# Side-chain swaps in a minibinder against a DUF402 protein

The target was a DUF402 domain-containing protein from Mycobacteriales.

Target sequence: MTNTDNKGFVRPVLEYRATEYGLYMSRTADHPRFSHLETWLLPSLGLRANIFHFTAGHRVRQRLYLDVGRFHGPDDHGRWHALDWYLDLIDVPGTPLELIDVDELFDAHAAGLVSTAEATDAVAIAVRALTGAAITGGIQTWLDSQAGEPLTWLDRP

Starting binder sequence: MTPEERARRIRRRHYRRKLPRIYAFAMEAAGLEADIEELEAEVEALSDEELVATMHLARGGLDDN

Structure prediction before any mutation:
């Protein structure tokens, strides 16, 4: 199975699952540092959750790297779309979920790259995820609760 | 500077900060030590064209910007 990216490149897909609440995709990464990538696009949450599998090393620690943005699809051609709104949320074991790159969002807004409404949405998305993770005890637990079922990952025990 | 040039510079700065963090994040998840300063230097050595291509691959090609 393959997937055509937004630049027209076709990539092998290890697994694909479209649901009412989002799109799961895992694929080999044609990338010097990654063997494969796992991604959930979660449009209603404004989040893209990633597991990056490094080419070296011996274990997968399930740590999520989240992008805040606008995610939607499929369009009339079956493509999914992602717009990065600069804020990221990093799952650091043993510590609360961390929000980074706030300065970049404000720089982008000042430069007219994001509207006030978009910047407001980005902050609201980040705050909901931070609050949700804190209340439920973890970002993975919160994402599962929002989906109404455990999110599928290839290496999830 | 034109608005287009400003937008490009902001996007490139974002990529140059994000890519080393993604590498460090992935290395640490694999049980490896990451030196963020070395990773930042590696990314800084990329041309703008190489940087964009590399970020696109790391994002699975799902980035509209």

All structures and binding effects described here were computed, and none was measured.

1. The first mutant changed binder Phe25 to Trp and Leu39 to Lys, and was expected to reduce affinity. In the first helix, Trp25 traded the target's Ile90 for Phe52 and hydrogen-bonded to its Asp91 backbone, while binder Glu28 lost its salt bridge to target Arg63. In the second helix, Lys39 brought positive charge near target Arg33. Crowding or repulsion could have been responsible.

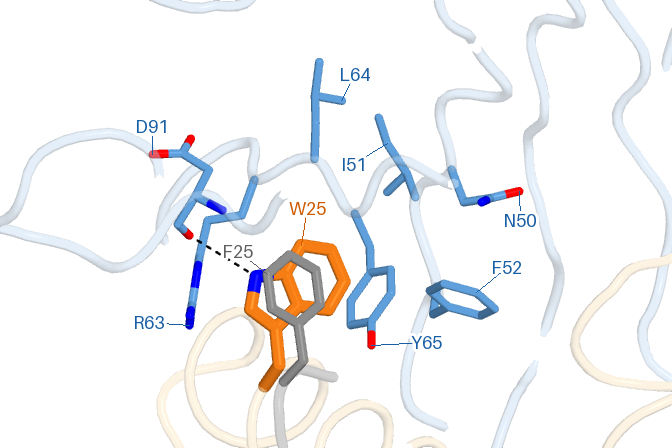
Phe25 to Trp near target Phe52, Arg63, Tyr65 and Asp91, with the old side chain gray, the new one orange and target residues blue. Throughout, dashed lines are the polar contacts of just the one model drawn; the discussion ignores those that don't recur across predictions.

2. Swapping Gly61 to Arg and Asn65 to Ile in the binder's tail had a negative predicted effect. Gly61 had made backbone hydrogen bonds to target Asn6, whereas Arg61 only grazed Arg27. Ile65 left the target's Leu83 and Asp84 backbone for Tyr16 and Met25. The new hydrophobic packing apparently did not repay the lost polar anchors.

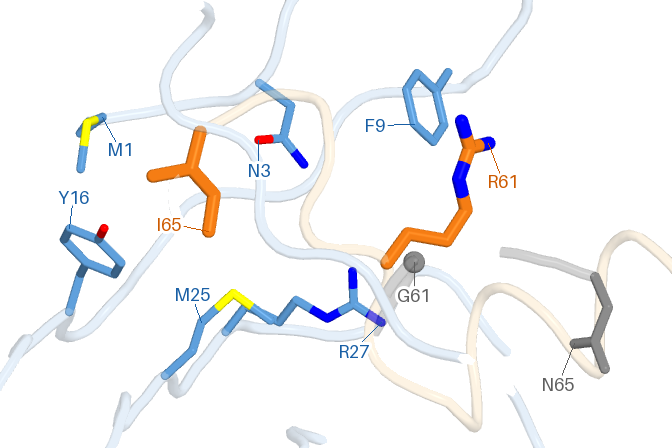
Gly61 to Arg and Asn65 to Ile near target Tyr16, Met25 and Arg27, with the old binder overlaid on the new pose.

3. Arg59 to Asn, in the binder's third helix, was expected to enhance affinity. The arginine had formed a salt bridge with target Asp84 but also lay against the like-charged Arg48. Asparagine hydrogen-bonded to Arg48 instead. Replacing repulsion with a compact, neutral partner probably outweighed the lost bridge, and this mutant became the running best.

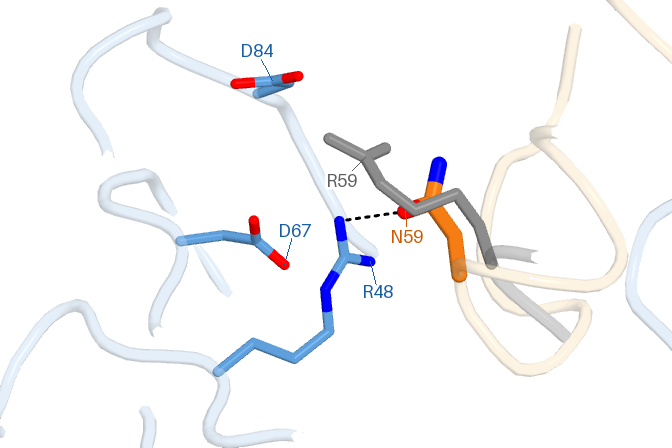
Arg59 to Asn beside target Arg48, Asp67 and Asp84.

4. For Ile22 to Met with Asp64 to Ser, the predicted effect was negative. Binder Ile22 had packed against the target's aromatic Phe34, Phe52 and Tyr65, and methionine lost Phe34. In the tail, Ser64 gave up hydrogen bonds to target Asn6 and His81 for a backbone bond with Ala82. Either loss could have mattered.

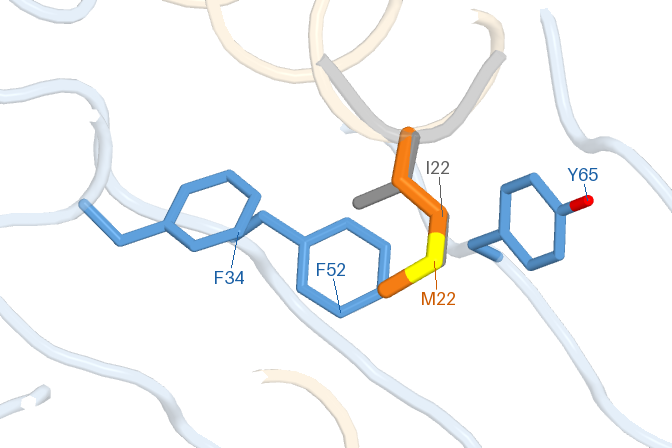
Ile22 to Met among target Phe34, Phe52 and Tyr65.

5. Arg6 to His together with Asn59 to Trp was expected to reduce affinity sharply. Binder position 6 touched target Ala111 with either side chain. Trp59 reached the target's Phe52 and made a backbone hydrogen bond to Arg27, but abandoned Arg48. That made the bulky indole the likelier cause, although it was never tried alone.

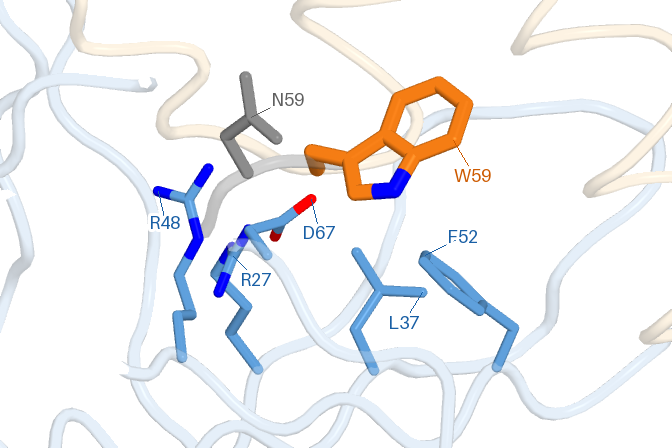
Asn59 to Trp near target Arg27, Arg48 and Phe52.

6. His56 to Phe left predicted affinity essentially unchanged and was not kept. From the third helix, histidine had hydrogen-bonded to target Asp5 and rested against Lys7. Phenylalanine found no stable partner, while binder Leu57 gained contacts with target Arg27, Ala29 and His31. The histidine's interactions seemed dispensable or readily offset.

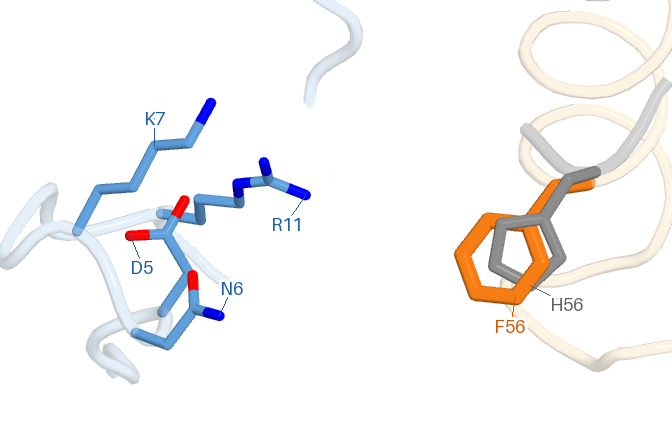
His56 to Phe near target Asp5, Asn6 and Lys7.

7. The predicted effect of Ala7 to Tyr was neutral, so the running best stood. Both side chains, early in the binder's first helix, packed against target Leu113. The larger ring gained no further partner, suggesting room here but little reward for filling it.

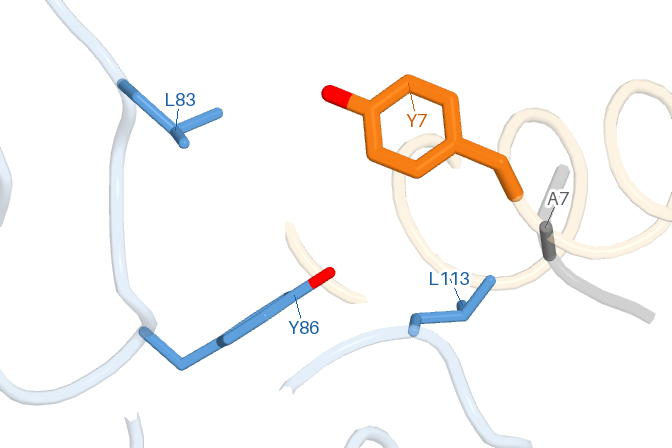
Ala7 to Tyr near target Leu83, Tyr86 and Leu113.

8. Asp63 to Thr was expected to leave affinity about the same and was set aside. This tail aspartate had only brushed the target. Threonine hydrogen-bonded to target Arg48, as did the backbone of binder Leu62. Bonds from a flexible tail may gain little, since they cost both bound water and freedom of movement.

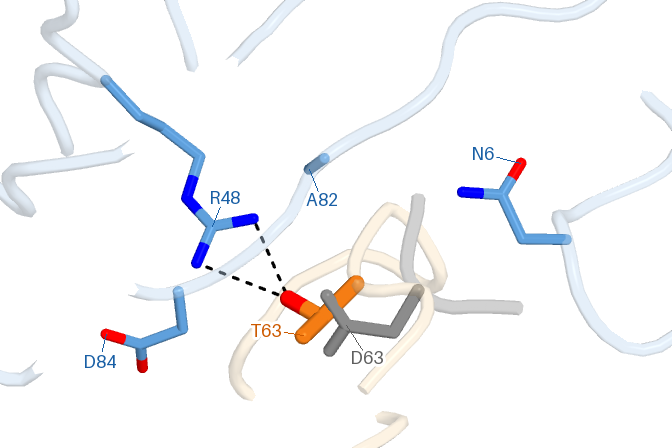
Asp63 to Thr near target Arg48, Ala82 and Asp84.

9. Ala30 to Pro had a strongly negative predicted effect. Late in the binder's first helix, alanine had lain lightly against target Phe54 and the following loop. Proline made no lasting contact, binder Leu32 lost target Phe54 and Ala56, and binder His14 lost its hydrogen bond to Asp84. Lacking an amide hydrogen, proline probably distorted the helix and shifted its docking.

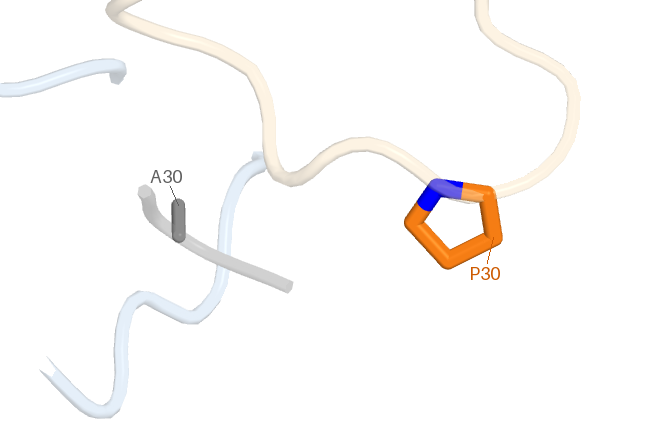
Ala30 to Pro, with the old binder overlaid on the new pose and no target residue near enough to draw.

10. The mutant combining Arg21 to Asn and Ala26 to Tyr was expected to reduce affinity. Binder Arg21 had formed salt bridges with target Asp88 and Asp101, which the short, neutral asparagine could not replace. Tyr26 left the target's Phe34 and Phe54 and reached the backbone of Asn50, Arg63 and Tyr65. Lost charge, excess bulk or both may have outweighed its new hydrogen bonds.

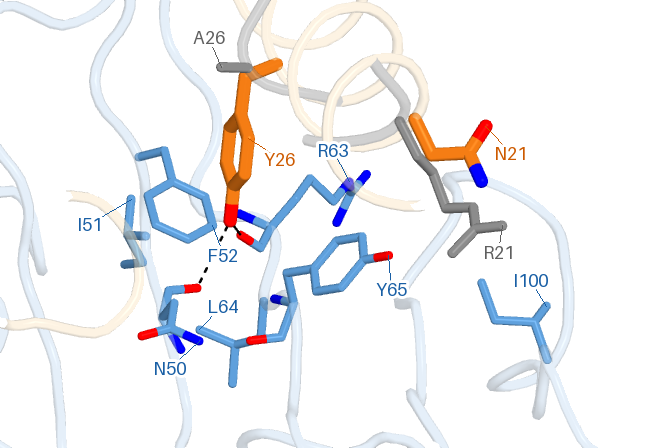
Arg21 to Asn and Ala26 to Tyr near target Asn50, Phe52, Arg63, Tyr65 and Ile100.

11. With Leu32 to Trp and Asn59 to Tyr, the predicted effect was negative. In the loop after the first helix, Trp32 kept target Phe54 and Ala56 and hydrogen-bonded to the latter's backbone. Tyr59 packed more widely and bonded to target Asp67, but lost the hydrogen bond to Arg48. This again hinted that position 59 suited a small residue, though Trp32 could have contributed.

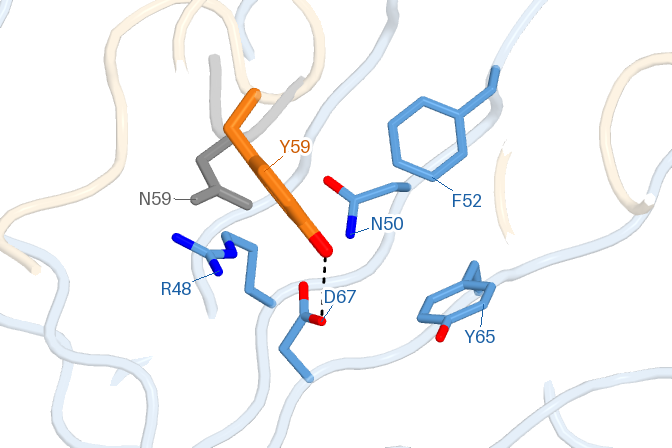
Asn59 to Tyr among target Arg48, Asn50, Phe52 and Asp67.

12. Glu42 to Asp, in the binder's second helix, had no appreciable predicted effect and was not adopted. Both acids formed a salt bridge with target Arg33, whose long, flexible side chain presumably accommodated the shorter partner.

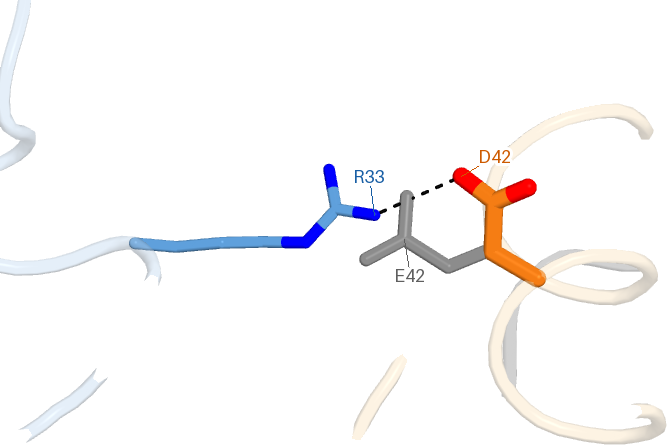
Glu42 to Asp opposite target Arg33.

13. Leu39 to Met with His56 to Arg was expected to enhance affinity, and both swaps entered the running best. Met39 packed against target Arg33, which leucine had hardly reached, without adding charge as lysine had. Arg56 moved from target Asp5 and Lys7 to Asn6, and binder Leu57 gained contacts with Arg27 and Ala29. The benefit could not be assigned to either swap alone.

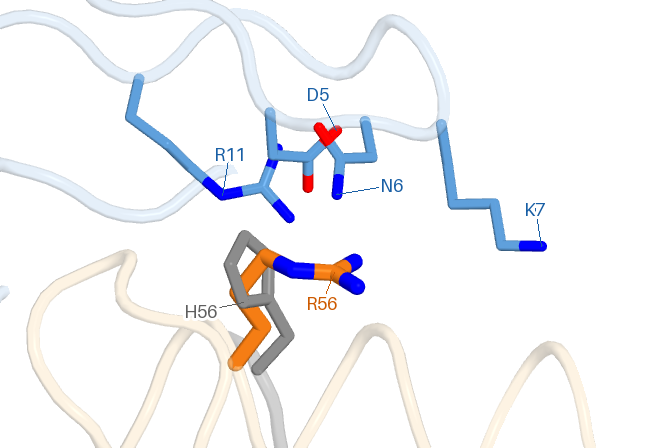
His56 to Arg near target Asp5, Asn6 and Lys7.

14. A large reduction in affinity was expected from Ile22 to Leu with Gly60 to Val. Like methionine before it, Leu22 lost target Phe34. At the start of the binder's tail, Val60 skimmed target Met25 and Arg27 much as glycine had. The contacts hardly explained so large a change; valine may have resisted a backbone shape open to glycine.

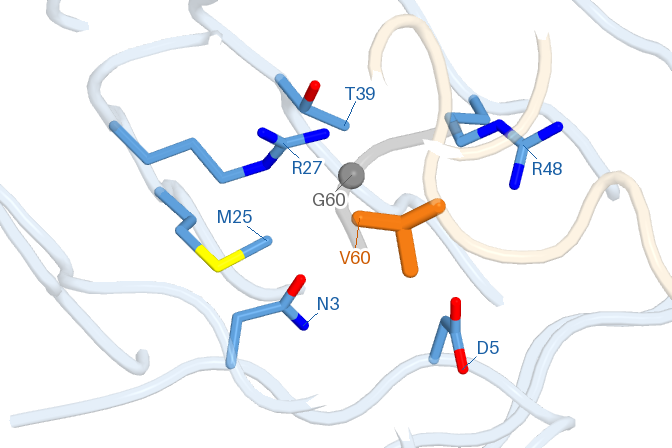
Gly60 to Val near target Met25, Arg27, Thr39 and Arg48.

15. The predicted effect of His14 to Arg was positive. From the first helix, histidine had hydrogen-bonded to target Asp84 and Glu104. Arginine formed salt bridges with both and with Asp88 and Asp101, and bonded to the Tyr86 backbone. Its reach and sustained positive charge appeared well matched to this acidic cluster, and the mutant became the running best.

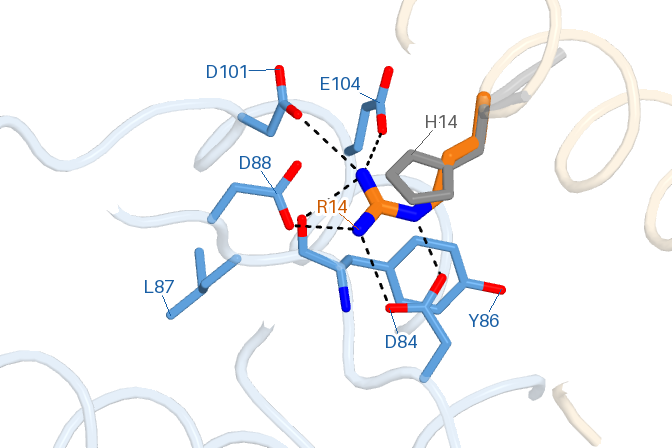
His14 to Arg among target Asp84, Tyr86, Asp88, Asp101 and Glu104.

16. Leu57 to Ser was expected to reduce affinity. From the binder's third helix, leucine had packed against target Ala29, His31 and Leu37. Serine scarcely reached this patch, and neighboring Ala58 lost target Phe52. The site seemed to need hydrophobic bulk.

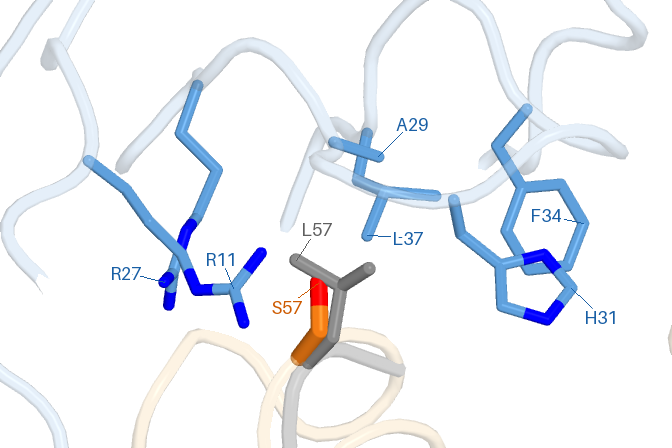
Leu57 to Ser near target Ala29, His31 and Leu37.

17. Tyr23 to Asn had a negative predicted effect. The tyrosine had extended from the first helix across target His31, Arg33 and Phe34, while asparagine kept only Arg33. Binder Leu32 and Leu57 also lost packing, suggesting that the ring helped seat the surrounding interface.

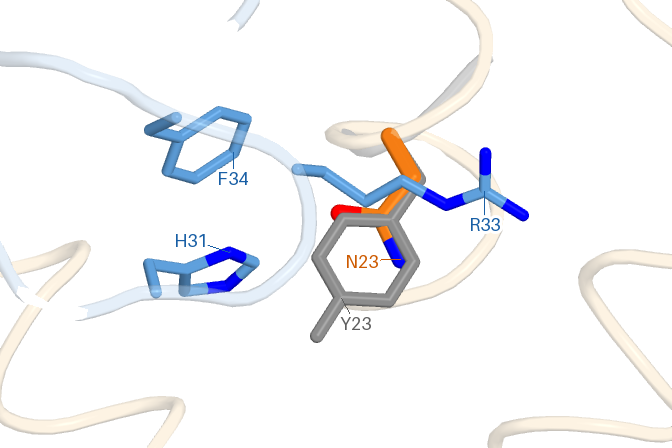
Tyr23 to Asn beside target His31, Arg33 and Phe34.

The best design overall carried His14 to Arg, Leu39 to Met, His56 to Arg and Arg59 to Asn. It had a confidently modelled interface and was predicted to bind far better than the start.

Final binder sequence: MTPEERARRIRRRRYRRKLPRIYAFAMEAAGLEADIEEMEAEVEALSDEELVATMRLANGGLDDN

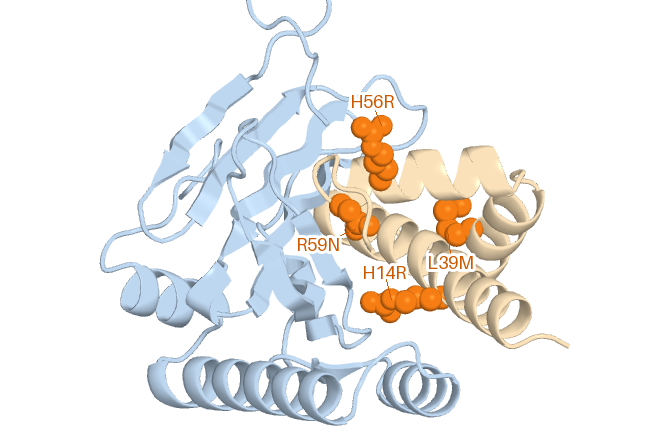
The final complex, with the target pale blue, the binder pale orange and side chains that differ from the start as orange spheres.

The predictions favored a binder with a basic stretch and a hydrophobic one. Binder Arg14, alongside Arg17, Lys18 and Arg21, supplied long positive side chains to the acidic patch around target Asp84, Asp88, Asp101 and Glu104. Ile22, Tyr23, Phe25 and Ala26 covered the region around target Phe34, Phe52, Phe54 and Tyr65, and Leu57 packed by target Leu37. Single swaps supported a ring at 23 and hydrophobic bulk at 57; the case for keeping Ile22, Phe25 and Ala26 rested on paired swaps.

Opposite target Arg48, the predictions favored a small, neutral hydrogen-bonding residue at binder position 59. Either acid served at 42, and positions 7, 56 and 63 tolerated change. They disfavored proline at 30 and arginine at 59. With less certainty, they also argued against large aromatics at 59, lysine at 39 beside target Arg33, and replacing the tail glycines at 60 and 61.